# Fitting a nanobody to Coenzyme PQQ synthesis D

A phenylalanine sits on one helix of Coenzyme PQQ synthesis D, an oily ring with an aspartate one turn before it and a glutamate one turn after. This protein is our target, and we follow a nanobody against it one substitution at a time.

The target sequence: MKRSEDFSLRNVGGQDILVPLGAKVLDMNALITLNATGRIVWELLAQDRSLEYLVTEVVKEFDIDEDSARGDVQAFLNELGRLGLLKT

The starting nanobody: QVQLVESGGGMVQPGGSLRLSCAASGFTFSTYEMSWVRRAPGKGPEWVSYIASSGLLSIYADSVKGRFTISRDNAKNTLYLQMNSLKPEDTALYYCARHSLDELFVIDYWGQGTQVTVSS

The two are predicted to dock like this:
Amino acid sequence: MKRSEDFSLRNVGGQDILVPLGAKVLDMNALITLNATGRIVWELLAQDRSLEYLVTEVVKEFDIDEDSARGDVQAFLNELGRLGLLKT
Amino acid sequence: QVQLVESGGGMVQPGGSLRLSCAASGFTFSTYEMSWVRRAPGKGPEWVSYIASSGLLSIYADSVKGRFTISRDNAKNTLYLQMNSLKPEDTALYYCARHSLDELFVIDYWGQGTQVTVSS
Repeated sequence: MKRSEDFSLRNVGGQDILVPLGAKVLDMNALITLNATGRIVWELLAQDRSLEYLVTEVVKEFDIDEDSARGDVQAFLNELGRLGLLKT
Repeated sequence: QVQLVESGGGMVQPGGSLRLSCAASGFTFSTYEMSWVRRAPGKGPEWVSYIASSGLLSIYADSVKGRFTISRDNAKNTLYLQMNSLKPEDTALYYCARHSLDELFVIDYWGQGTQVTVSS
């Protein structure tokens, strides 16, 4: 799994925001934000990563139990896929 | 029985803040994407914000970006909307809305709403 190249992460006023690049998407008059965990996963997805790799890194970074991290990361990846934020 | 119960509305002056809550019951809250939707007097529904089931990703309408923050606590089955820098045009009945599991932006349940009134 790998993040779409059509979006760039910016930090504006302490918020991590996904900004569309180029003429990729119809005019989106909406702001997409990531929390701290979402930011870490998004940054790791700059390269092709397995679910297991992402879960391991989240557990390491945030001191949460593995089952909770797996659930959150899997749901997040599903949402990224539905929103067109993952490379196809 | 699916229930969504909003609270935290009230009257506030321009520039003020409010925090809305939505208590969810009767379904597995943590598996559903959620939104806040508002209806101003005499107008149709306007989508305000969306949050992924994990809480890791949120989407905001252009009209509220930078001022509103959606969040959720899946352990408490509660959705939140922090509203800062409120303006008169934010006056509306605010609804907690549950998305269908099958399609983005298809809402299958709504709460009864909580009134937010912003005036001097």

Every structure and outcome here is a computational prediction, untested by experiment. Residues are numbered sequentially along each chain, not by an antibody scheme, and all substitutions are in the binder.

## Leu56Phe

What happens when Leu56, in the binder's CDR2 loop, becomes aromatic? The starting design has no reliable placement on the target, so the leucine has no contacts to report.

The modelled interface improves, making this the best design so far. Phe56 forms a backbone-to-backbone hydrogen bond with the target's Asn35 and rests against its Thr37, Gly38, Asp72 and Phe76. The broad, flat ring probably anchors the loop between two helices, where the target's glycine leaves room.

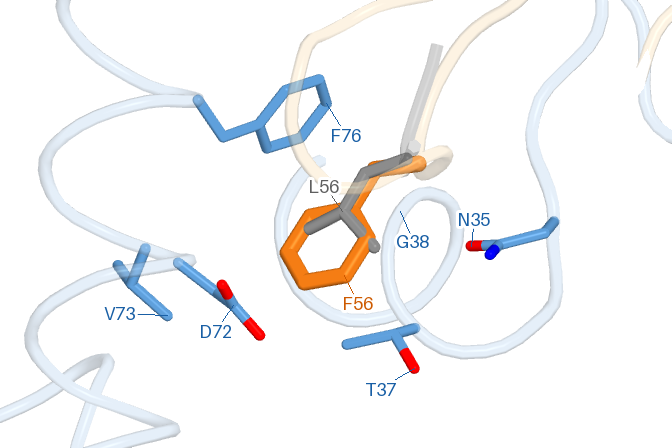
Leu56Phe, with the old side chain in gray, the new one in orange, and target residues including Asn35, Gly38 and Phe76 in blue. Throughout, dashed lines are the polar contacts of just the one model drawn; the description keeps to bonds found in a majority of the models.

## Phe56Ser

Can a small, polar serine replace the ring lying against the target's Gly38 and Phe76?

The substitution is predicted to be strongly deleterious, and the binder's position becomes uncertain. Serine offers the same backbone, so the missing nonpolar bulk is the likely cause.

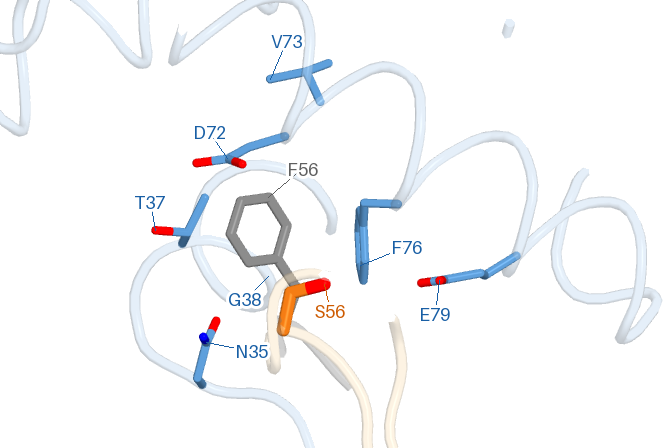
Phe56Ser beside target residues including Thr37, Gly38 and Phe76.

## Phe56Tyr

What if that same ring, between the target's helices, gains a hydroxyl?

The modelled interface deteriorates, though less than with serine, and no dependable arrangement emerges. The hydroxyl may lack space or a hydrogen-bonding partner.

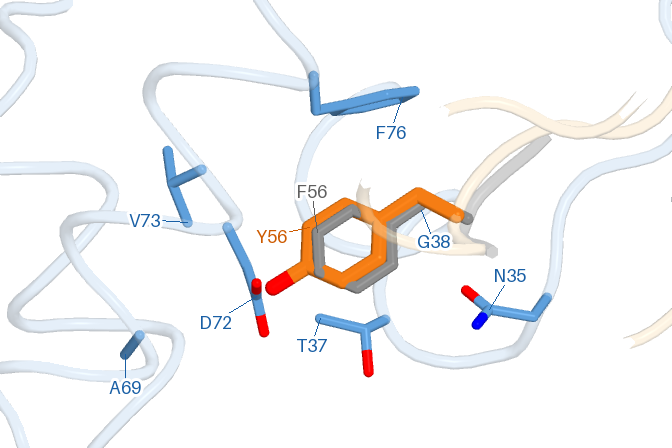
Phe56Tyr with target residues including Ala69, Asp72, Val73 and Phe76.

## Ser53Thr

Ser53 in CDR2 makes backbone and side-chain hydrogen bonds to the target's Glu79. How does threonine fare there?

It is predicted to be deleterious, and the binder cannot be placed with confidence. Threonine keeps the hydroxyl, but its extra methyl may crowd the loop or turn that hydroxyl away.

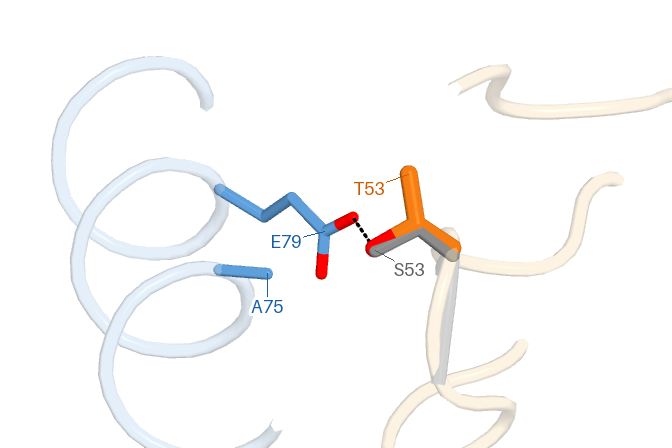
Ser53Thr near the target's Ala75 and Glu79.

## Phe56Gly

Phe56 meets the target's Asn35 through its backbone and the helices through its ring. Is the backbone alone enough?

With glycine, the modelled interface deteriorates sharply, leaving no trustworthy placement. Together with serine, this suggests that the side chain must fill the space, a job phenylalanine appears to do better than leucine or tyrosine.

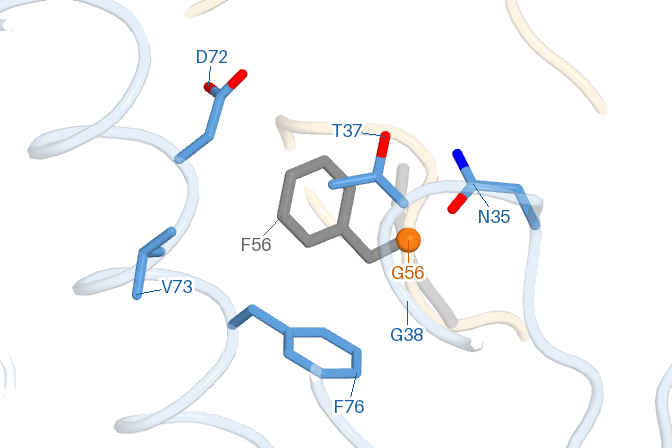
Phe56Gly among target residues including Asn35, Gly38 and Phe76.

## Ser53Asp

Could aspartate take over from Ser53, the binder's hydrogen-bonding partner for the target's Glu79?

This is predicted to be highly deleterious, with no clear binding arrangement. Aspartate swaps a hydrogen-bond donor for a negative charge, which probably repels the glutamate.

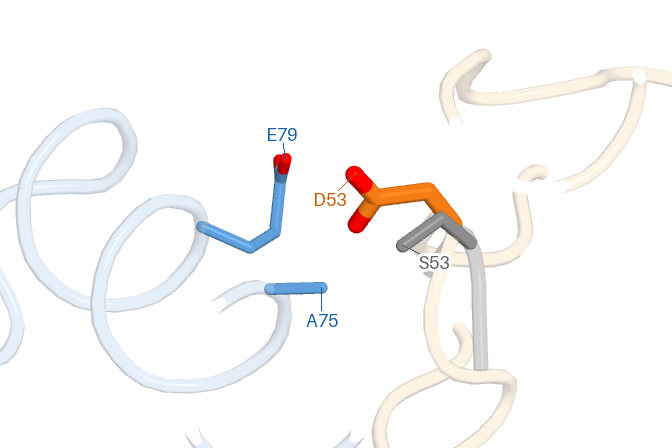
Ser53Asp alongside the target's Ala75 and Glu79.

## Ser58Arg

Ser58 in CDR2 pairs its backbone with that of Thr33, on a target strand. What does a long, positive side chain do here?

The modelled interface deteriorates greatly, and the binder's location is left in doubt. Arginine may be hard to accommodate beside the paired backbones, though there are no contacts to confirm this.

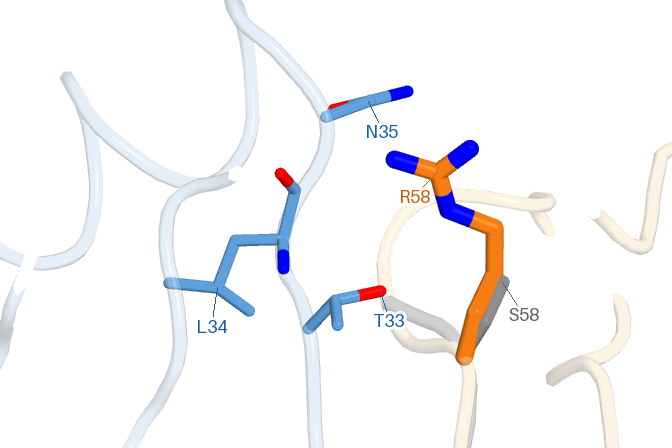
Ser58Arg by the target's Thr33, Leu34 and Asn35.

## Ala52Gly

Ala52 in CDR2 only grazes the target's Glu79. Does removing its methyl matter?

The substitution is predicted to be beneficial and joins Phe56 in the best design so far. Gly52 still just brushes Glu79, but the binder's Phe56 now reaches the target's Val73, while its Tyr50 eases off the target's Leu83. Glycine may let the loop settle differently, an indirect effect.

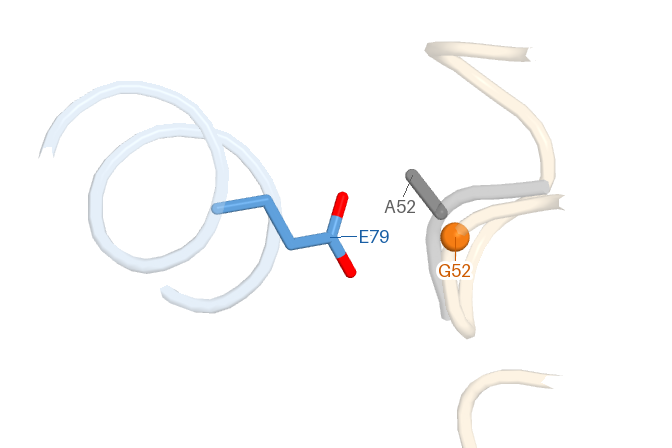
Ala52Gly near the target's Glu79.

## Leu57Tyr

Leu57 in CDR2 covers a hydrophobic patch formed by the target's Ile32, Leu34, Phe76 and Leu83. How does tyrosine suit it?

The modelled interface deteriorates substantially. Tyr57 keeps Phe76 and Leu83 and adds packing and a hydrogen bond with the target's Glu79, but leaves Ile32 and Leu34. Elsewhere, binder Ser54 bonds to target Asp72, and binder Leu104 replaces binder Ile59 against Leu83. The new contacts apparently cannot make up for lost hydrophobic packing on the strand.

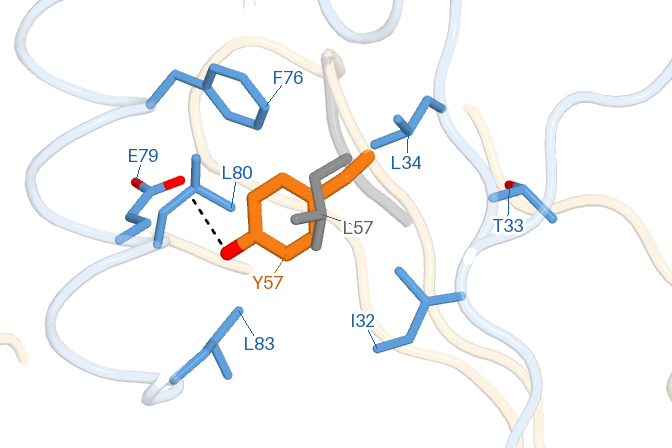
Leu57Tyr with target residues including Ile32, Leu34, Phe76 and Glu79.

## Leu57Ile

And if Leu57, on that same patch, keeps its size but branches closer to the backbone?

The modelled interface improves, and Ile57 is carried forward with Gly52 and Phe56. It retains the target's Ile32, Leu34 and Phe76 while giving up Leu83, and binder Ser54 gains a hydrogen bond to target Asp72. The tyrosine design has that bond too, so a snug nonpolar fit against the strand seems the more telling feature.

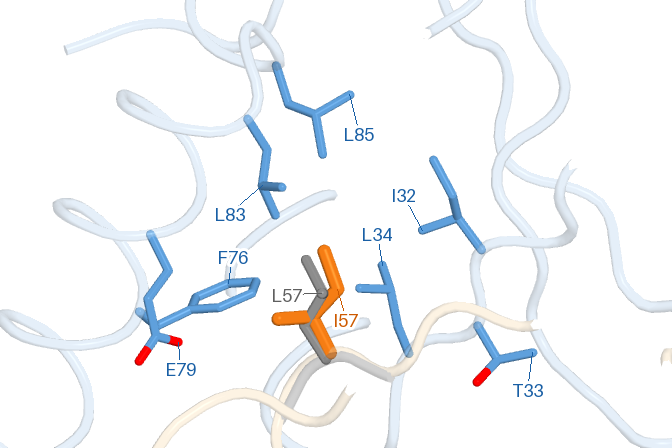
Leu57Ile against target residues including Ile32, Leu34, Phe76 and Leu83.

## Gly55Met

Gly55 in CDR2 makes a backbone hydrogen bond to the target's Asn35. What follows from giving it a side chain?

Methionine is predicted to be deleterious. The Asn35 bond survives and binder Ser58 adds a backbone bond to target Thr33, but binder Ser54 loses its bond to target Asp72. Glycine may permit a turn shape that methionine strains.

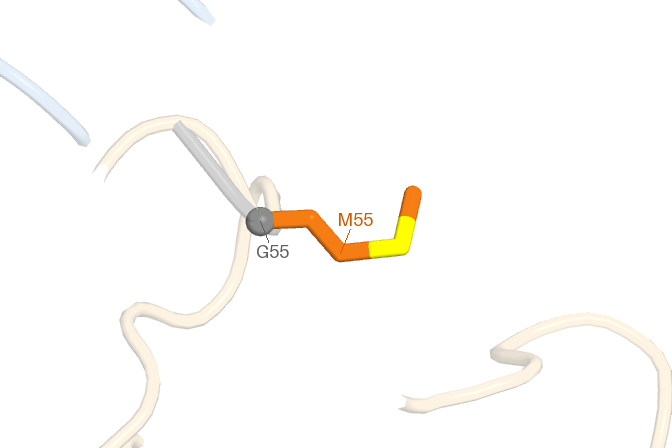
Gly55Met, with no target residue near enough to be drawn.

## Glu33His

The binder's Glu33, in CDR1, forms a salt bridge with the target's Arg82 while pressing against its like-charged Glu79. How does histidine handle these mixed neighbours?

The modelled interface deteriorates severely. His33 touches and hydrogen-bonds to Glu79, but the salt bridge is gone. New contacts from binder Trp47, Ile57 and Leu101 to target Ala30, Glu79 and Arg82, respectively, do not compensate. Pairing with Arg82 probably outweighs the nearby repulsion.

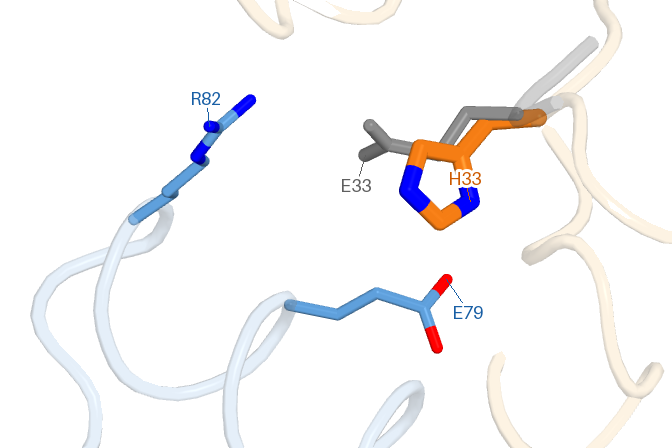
Glu33His beside the target's Glu79 and Arg82.

## Ile59Met

Ile59 in CDR2 lies against the target's Ile32 and Leu83. What changes with a more flexible methionine?

The substitution is predicted to be neutral, so isoleucine stays. Met59 touches the same residues, and binder Trp47 picks up target Ala30. Either hydrophobic shape seems to serve.

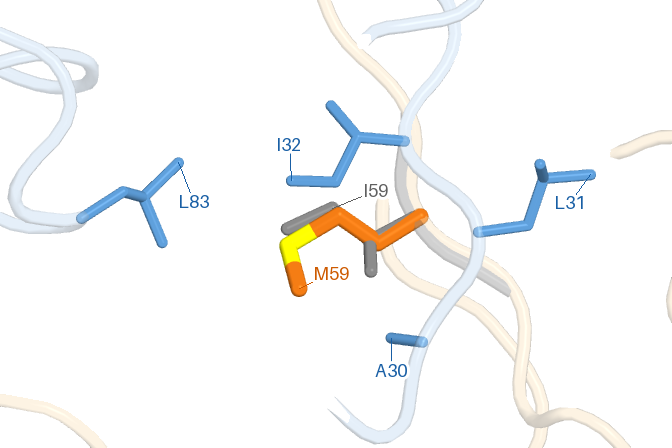
Ile59Met with the target's Ala30, Leu31, Ile32 and Leu83.

## Ser58Asn

Can asparagine stand in for Ser58, whose backbone pairs with the target's Thr33?

The modelled interface deteriorates. The backbone bond persists and binder Trp47 gains target Ala30, so the contacts do not explain the result. Taken with arginine, it suggests that a small side chain is preferred.

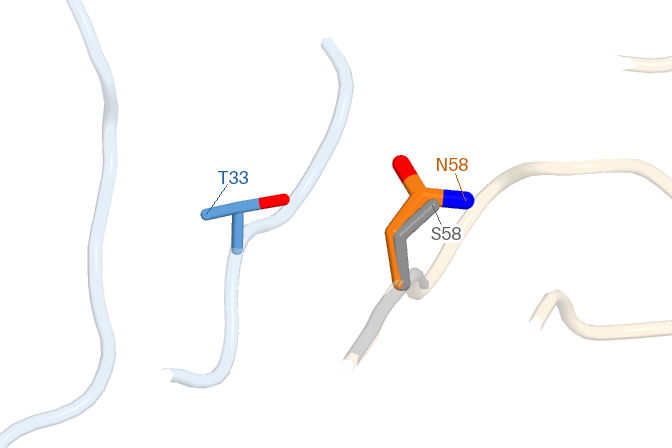
Ser58Asn next to the target's Thr33.

## Glu33Asp

What if the binder's Glu33, touching the target's Glu79 and bridging to its Arg82, keeps its charge on a shorter side chain?

Aspartate is predicted to be strongly deleterious. The salt bridge and nearby like charge remain, but this residue no longer rests on Glu79. Binder Ser54 loses its bond to target Asp72, while binder Trp47 and Ile57 gain target Ala30 and Glu79. Considering histidine too, the position appears to need both charge and reach.

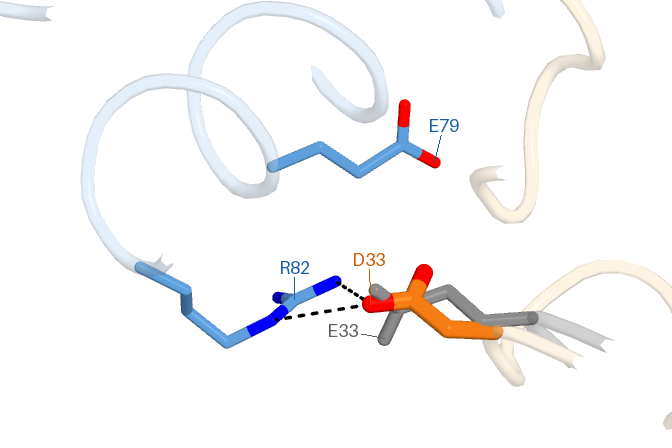
Glu33Asp near the target's Glu79 and Arg82.

## Tyr50Arg

Tyr50 in CDR2 makes only glancing contact with the target's Glu79 and Leu83. What does a positive charge bring here?

The modelled interface deteriorates steeply. Arg50 skims Leu83 and forms no salt bridge with Glu79, which binder Ile57 now touches. The contacts explain little, although the tyrosine ring may help support the binder's own loop.

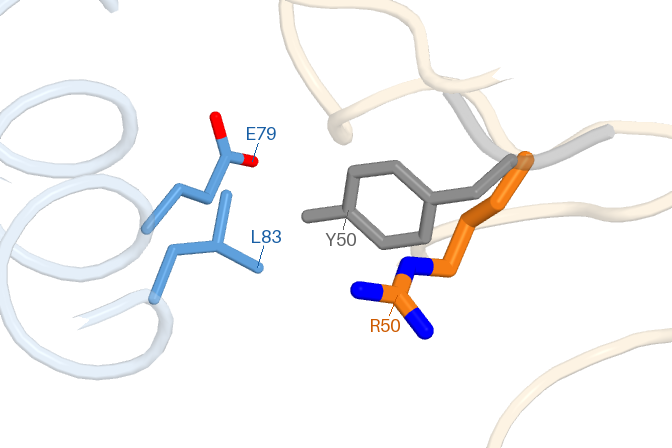
Tyr50Arg with the target's Glu79 and Leu83.

## What this target wants

The best design overall combines Ala52Gly, Leu56Phe and Leu57Ile. Its modelled interface improves greatly on the start and is predicted with confidence.

The final sequence: QVQLVESGGGMVQPGGSLRLSCAASGFTFSTYEMSWVRRAPGKGPEWVSYIGSSGFISIYADSVKGRFTISRDNAKNTLYLQMNSLKPEDTALYYCARHSLDELFVIDYWGQGTQVTVSS

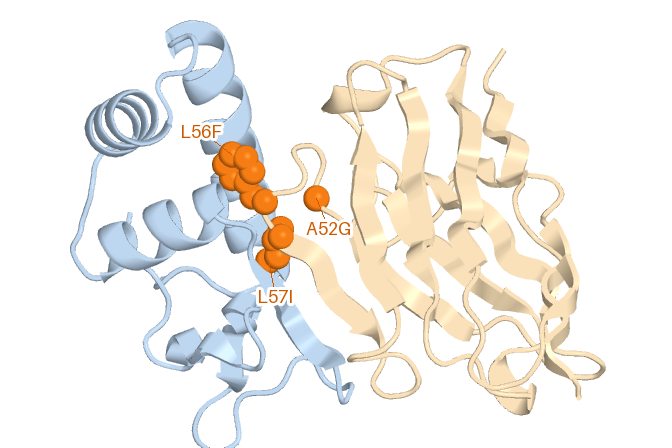
The final complex, with the target in pale blue, the binder in pale orange and side chains that differ from the start as orange spheres.

The predictions favor an interface led by CDR2. They call for phenylalanine at binder position 56, between the target's helices, and isoleucine at 57, against its Ile32, Leu34 and Phe76. Position 59 accepts isoleucine or methionine. Binder Phe56, Ser58, Tyr60 and Asp62 pair backbones with target Asn35, Thr33, Leu31 and Asn29, extending the interface into the framework. CDR3's Leu104 and Phe105 rest on target Arg82 and Leu83, though no substitution tests them.

Around this core, the predictions favor small binder residues: glycine at 52 and 55, and serine at 53 and 58. They also prefer glutamate at 33, reaching the target's Arg82, and tyrosine over arginine at 50. They argue against shrinking position 56, placing tyrosine at 56 or 57, enlarging the small loop residues, or trading hydrophobic packing or a salt bridge for an extra hydrogen bond.